Designing a nanobody against the molybdenum-pterin-binding protein MopA

A tryptophan on one helix marks this site on MopA, a molybdenum-pterin-binding protein from Pseudomonadota. A tyrosine and a histidine lie a turn to either side, with strands and a glycine-rich loop nearby. The structures were computed rather than measured, and so was every verdict on whether an edit strengthened, weakened or maintained binding.

Target sequence: MSGRRRYATFMDASNPSSSSPGAGTPRVRLQIKQGAAIGPGKAALLEALERTGSISAAGRELGMSYRRAWLLIHSVNQAYRQPLVEASKGGAGGGGAQLTPLGREVLSLYRRMERKALRAIQPEIETLQQMLHE

Starting nanobody: QVQLQESGGGVVGPGGSLRLACAFSGRTDSINDIAWFRQTPGEERDFVAAISLSGGVTSYGDFVEGRFTITRDNAKNTVNLQMNFLKPEDTADYYCAAFTLRSRRGILEYWGQGTQVTVSS

Predicted complex (target, then binder):
């Protein structure tokens, strides 16, 4: 009997999640198209993919379920005119996936936007920090 | 197109073992991962295990707890799931799935028909 089917259907049950990559460091959470194009969770997964070469390993590194990791990759590849993640031959220990040039560009842009946003609100952050209980 | 065929399901007693096989054919060079999922009636499919066809990276669902081992047999274009120390809770339909990366349209998934595993006490 043959396998058959629907594009991307096993992933439809979840929304993109947030991530908490750095404890103690203020972060801004930017989402484009309510996270459909990119957000903190998708950006973290793309970074982890660059380190690991494997979608499943990247998800595991972030504490993310197997289904969720593939859902997020599907979502970013659908959101743009070209895919952000593609198959690779992999090396020893590789899982067969890598960022495309567009994927690297989108990730770089997202991180630059994050840094600019955080810098712009730094005075407000400092004011709030003086109000915090030690 | 990718075609998948599961085999090896059956009935065993608690603590028993089964070995499931997933034979895949067609455009197999497009496959990134082969995975096993399981489903009981009225429930969503649960992830069991996956292996990447390039590099052999494995992943397991939390409930597996070291009891199952996924392997690839390159010569036969098969992926096997060795299931040891089976419990009644492992009773389900087991599905093999293939996940591919496409350059323009995201992820394609292909599913087999399923094979029943019953662990009776």
């Amino acid at each position: 009997m043959s396998g058959r089917r629907r594009y991307a259907t096993f992933m439809d049950a979840s929304n993109p999640s947030s991530s908490s990559p750095g404890a103690g460091t203020p972060r801004v959470r930017l989402q484009i198209k309510q996270g459909a194009a990119i957000g903190p969770g998708k950006a973290a997964l793309l970074e982890a993919l660059e380190r690991t070469g494997s979608i499943s390993a990247a998800g595991r590194e972030l504490g993310m379920s197997y289904r969720r990791a593939w859902l997020l990759i599907h979502s970013v590849n659908q959101a743009y005119r070209q895919p952000l993640v593609e198959a690779s031959k992999g090396g020893a220990g590789g899982g067969g996936a890598q960022l495309t040039p567009l994927g690297r560009e989108v990730l770089s842009l997202y991180r630059r936007m994050e840094r600019k946003a955080l810098r712009a609100i730094q005075p407000e952050i400092e004011t709030l920090q003086q109000m915090l209980h030690e | 197109q990718v075609q998948l065929q599961e085999s090896g399901g059956g009935v065993v007693g608690p603590g028993g073992s089964l070995r499931l096989a997933c034979a895949f054919s067609g455009r197999t060079d497009s496959i990134n991962d082969i995975a096993w999922f399981r489903q009981t009636p009225g429930e969503e499919r649960d992830f069991v295990a996956a292996i990447s066809l390039s590099g052999g990276v494995t992943s397991y669902g939390d409930f597996v707890e070291g009891r199952f081992t996924i392997t690839r047999d390159n010569a036969k274009n098969t992926v096997n799931l060795q299931m040891n120390f089976l419990k009644p809770e492992d009773t389900a339909d087991y599905y093999c799935a293939a996940f591919t990366l496409r350059s323009r349209r995201g992820i394609l998934e292909y599913w087999g028909q399923g094979t029943q595993v019953t662990v009776s006490s």

Numbering runs sequentially along each chain and follows no antibody scheme. The 121-residue nanobody was the first lead, and each mutant was made from the current lead and compared with it.

1. V57T, in the binder's CDR2, was disfavored by the calculation. The valine had brushed target S54, S56, A57 and R60, along with loop glycines G93 to G95. Threonine stayed near the former but lost the glycines. The two side chains have similar shapes, so trading a methyl for a hydroxyl may have suited that loop poorly.

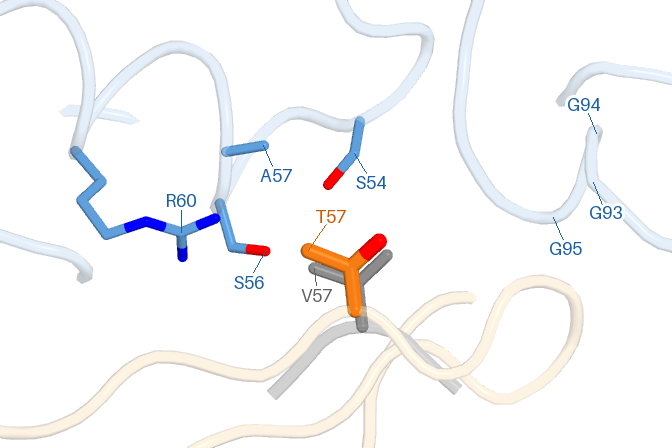
V57T near target S54, S56, A57, R60 and G93 to G95, with the old side chain gray, the new one orange and target residues blue. In every panel, a dashed line is a polar contact in that particular model; some don't hold up in repeat predictions, and the text doesn't count them.

2. The calculation was indifferent to E109Q, in CDR3. Neither glutamate nor its neutral amide counterpart made a lasting contact with the target, so the charge seemed to matter little. The lead kept E109.

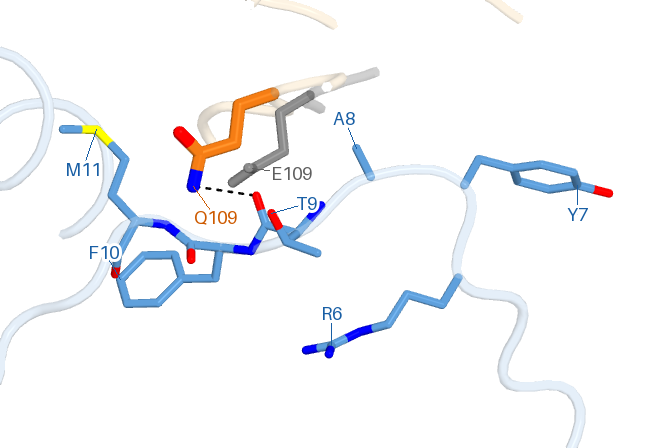
E109Q with target residues R6 through M11.

3. E109I, at the same position, was disfavored. Isoleucine found a nonpolar contact with target F10 that glutamate had lacked, but binder S52 lost its contact with target G95. The new contact may not have made up for that loss across the interface.

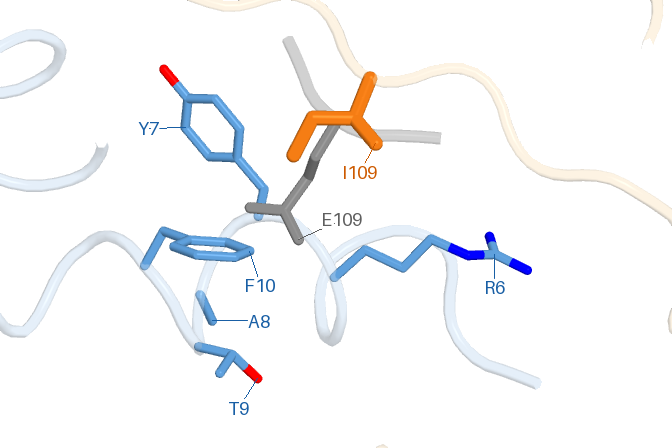
E109I with target residues R6 through F10.

4. The calculation strongly disfavored A50F, in CDR2. Alanine had rested against target Y66, and with phenylalanine the complex could not be modelled reliably. A likely explanation is that the small methyl left room for the tyrosine, and an added ring took that room away.

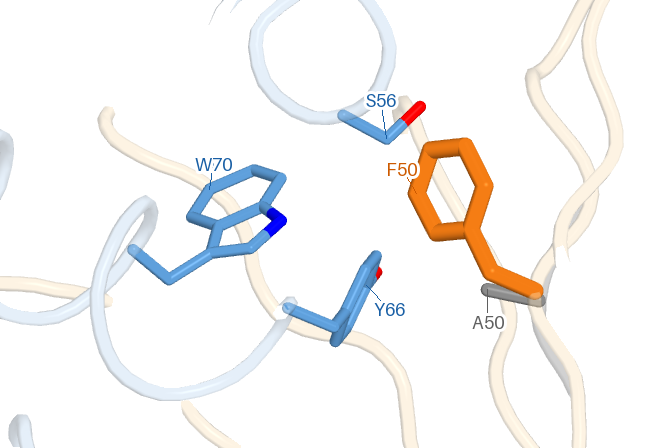
A50F laid onto the earlier design's pose, with target S56, Y66 and W70.

5. F99V, in CDR3, was also heavily disfavored. The phenylalanine had lain against both Y66 and W70 of the target, whereas the valine mutant had no dependable placement. Valine is still hydrophobic, but it was probably too short to span the two aromatic rings.

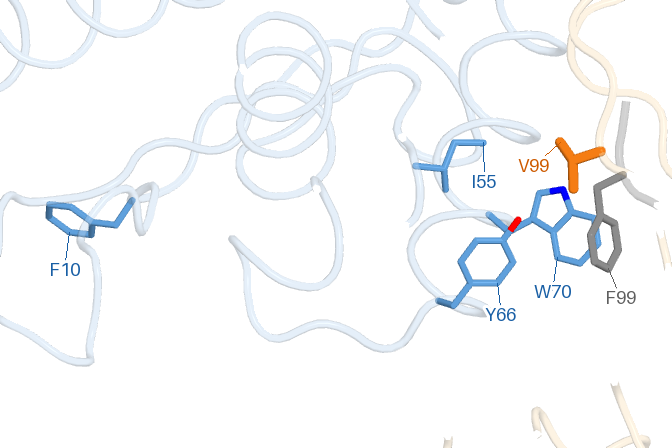
F99V with target F10, I55, Y66 and W70.

6. A35M, in CDR1, was disfavored by a wide margin. Like binder A50, this alanine had sat against target Y66, and enlarging it left the binding arrangement uncertain. Even a flexible side chain such as methionine apparently needed more space than the tyrosine allowed.

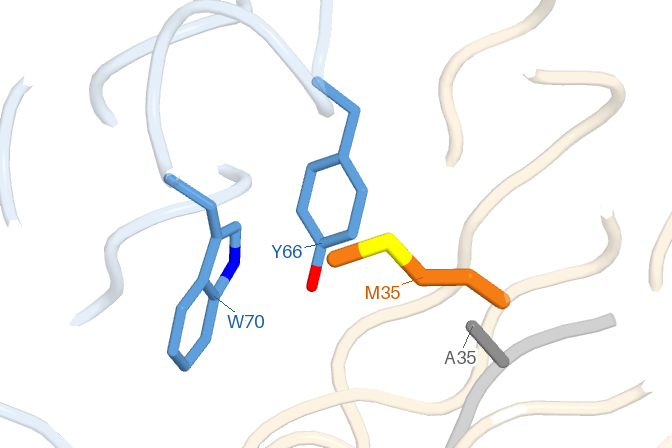
A35M with target Y66 and W70.

7. The calculation disfavored G55P, in CDR2. Glycine had grazed target G94, while proline lay lightly against target T52 and S54, and the nanobody shifted. Binder N32 and R72 gained hydrogen bonds to the backbone of target G95 and G93, respectively, and binder V57 met target A57, but binder S52 lost target G95. Proline restricts the backbone, and may have forced a poorer fit despite these additions.

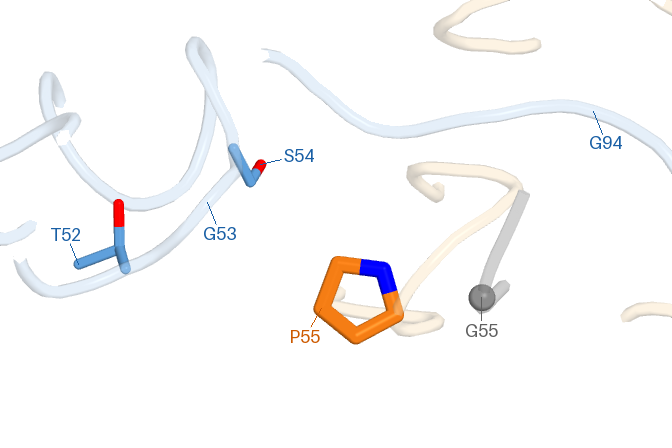
G55P with target T52, G53, S54 and G94.

8. I107V, in CDR3, was favored by the calculation. Isoleucine had leaned on target W70 and H74, with a hydrogen bond from its backbone to H74. Valine kept all of this and also reached target I73. Being one carbon smaller may have let it settle closer to the helix. This mutant became the current lead.

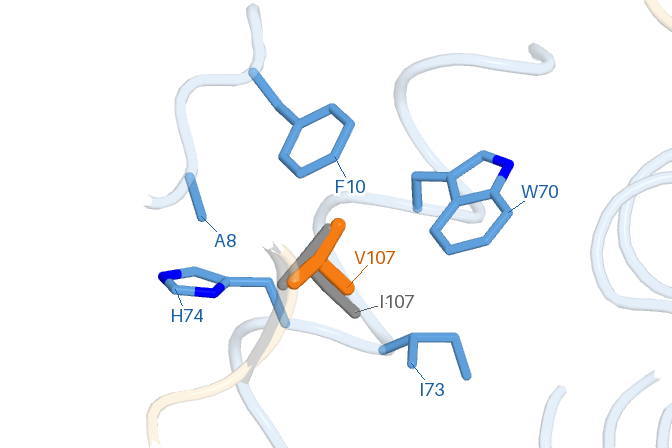
I107V with target A8, F10, W70, I73 and H74.

9. R104W, in CDR3, left the calculated outcome about the same. Arginine had held no persistent contact, and tryptophan only skimmed target P83, while binder V57 gained a contact with target G95. The large ring seemingly found little surface to cover, and the lead kept R104.

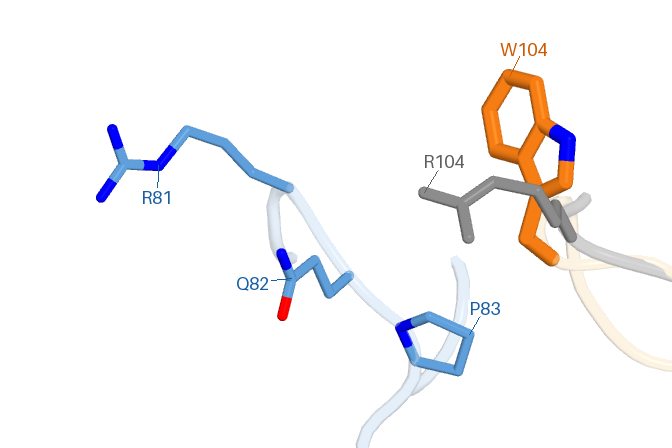
R104W with target R81, Q82 and P83.

10. G106Q, in CDR3, was sharply disfavored. Glycine had made only glancing contact with target H74, N77 and Q78, yet glutamine left no trustworthy model of the complex. The loop may have passed too close to the helix for a long side chain, or needed a backbone shape that glycine adopts most easily.

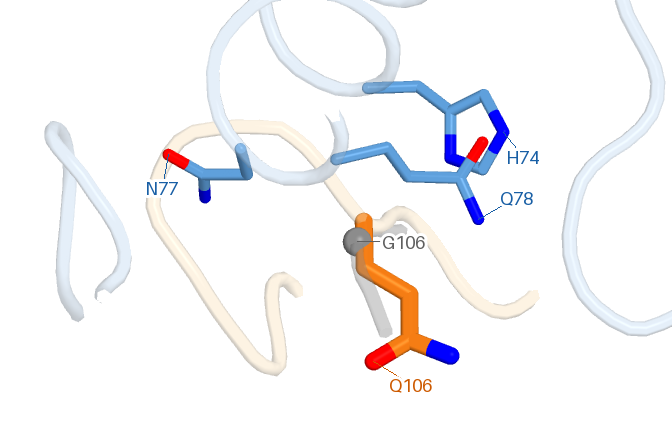
G106Q laid onto the earlier design's pose, with target H74, N77 and Q78.

11. The calculation strongly disfavored L101Y, in CDR3. Leucine had nestled between target W70 and strand residues V85, E86 and A87. The tyrosine mutant could not be placed with confidence, perhaps because a rigid ring tipped with a hydroxyl fitted this largely nonpolar space badly.

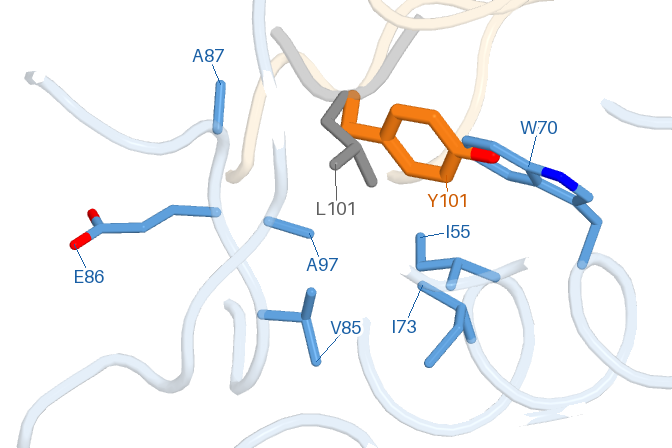
L101Y laid onto the earlier design's pose, with target I55, W70, I73, V85, E86, A87 and A97.

12. E109Q, now made in the lead carrying V107, was neither favored nor disfavored. In this lead the glutamate formed a salt bridge with target R67, and glutamine gave it up without a replacement. The bridge therefore seemed to contribute little, as is common for exposed charge pairs. E109 stayed.

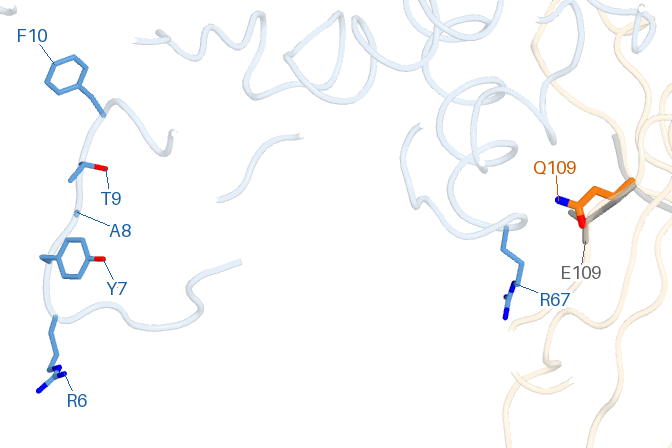
E109Q with target R6 through F10 and R67.

13. L101N was heavily disfavored by the calculation. Leucine's contacts with target W70 and V85 to A87 gave way to an unreliable model. Asparagine branches like leucine but is polar. Taken with the tyrosine mutant, this suggested that the space needed a nonpolar side chain of about leucine's size.

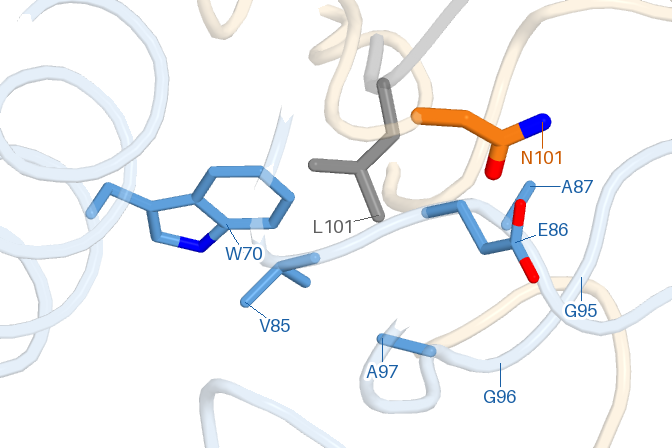
L101N laid onto the earlier design's pose, with target W70, V85 to A87, G95, G96 and A97.

14. The calculation favored S103G, in CDR3. Serine had made no stable contact, and glycine just reached target N77 and P83. Farther away, binder V57 came against target G95, and binder S59 gained hydrogen bonds to target S56 and R60. A more flexible CDR3 may have let CDR2 seat better, although the V57 contact had also appeared with R104W, without benefit. The new lead carried both I107V and S103G.

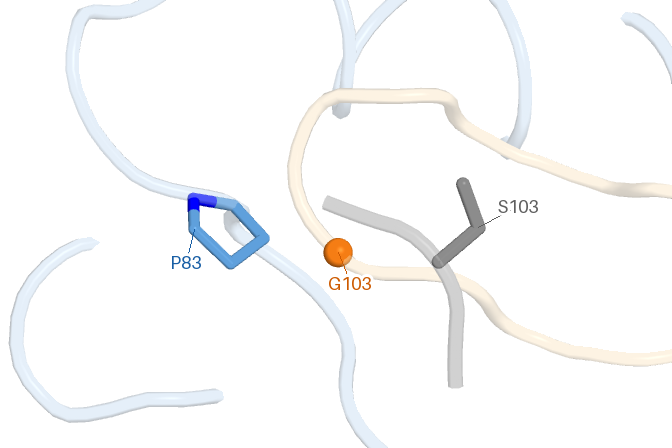
S103G with target P83.

15. V107Y was disfavored by the calculation. Tyrosine still met target W70 and H74, but exchanged I73 for L71 and lost the backbone hydrogen bond to H74. Hydrogen bonds from the backbone of binder G55 to target G94, and of binder R105 to target Q78, also disappeared. The bulky ring probably held the loop away from the helix.

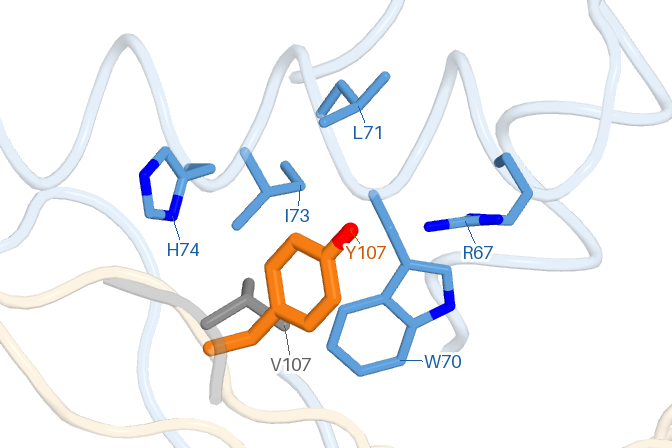
V107Y with target R67, W70, L71, I73 and H74.

16. V107I, which restored the starting residue, was disfavored too. Valine had touched target W70, I73 and H74, but isoleucine now kept no regular contact. Binder S52, G55 and S59 also lost their links to target G95, G94 and S56, respectively. The result agreed with the earlier preference for valine, though the contacts did not explain why isoleucine no longer engaged the helix.

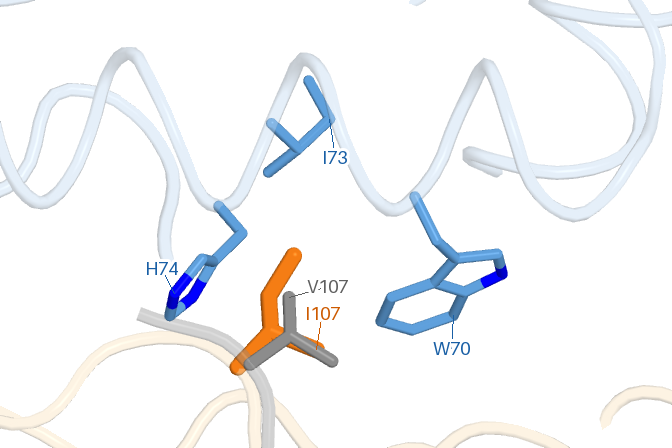
V107I with target W70, I73 and H74.

The best design overall combined S103G and I107V. The calculation strongly favored it over the starting nanobody, and its interface was predicted with confidence.

Final nanobody: QVQLQESGGGVVGPGGSLRLACAFSGRTDSINDIAWFRQTPGEERDFVAAISLSGGVTSYGDFVEGRFTITRDNAKNTVNLQMNFLKPEDTADYYCAAFTLRGRRGVLEYWGQGTQVTVSS

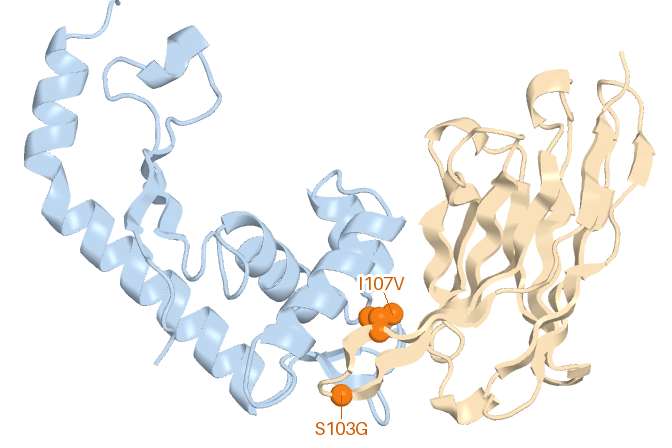
The whole final complex, with the target pale blue, the binder pale orange and the side chains that differ from the start as orange spheres.

The predictions favored a binder fitted closely around target Y66 and W70. Around Y66 they called for small side chains at binder positions 35 and 50, with an aromatic F99 spanning both target rings. Position 101 needed a leucine-like side chain between W70 and the strand, and position 107 did best with a compact valine against W70, I73 and H74. Binder N32, D33, F37 and F47 also bordered the aromatic pair, with D33 hydrogen bonding to Y66, but these were never varied.

Around that core, the predictions favored glycine at binder positions 55, 103 and 106, and valine over threonine at 57, beside the target's glycine-rich loop. Charge at 104 and 109 appeared dispensable in the leads tested, although R104 reached target Q78 and Y80 to Q82 in the final model. The changes to avoid were added bulk at 35, 50, 106 or 107, a shortened side chain at 99, a polar or oversized one at 101, proline at 55 and isoleucine at 109.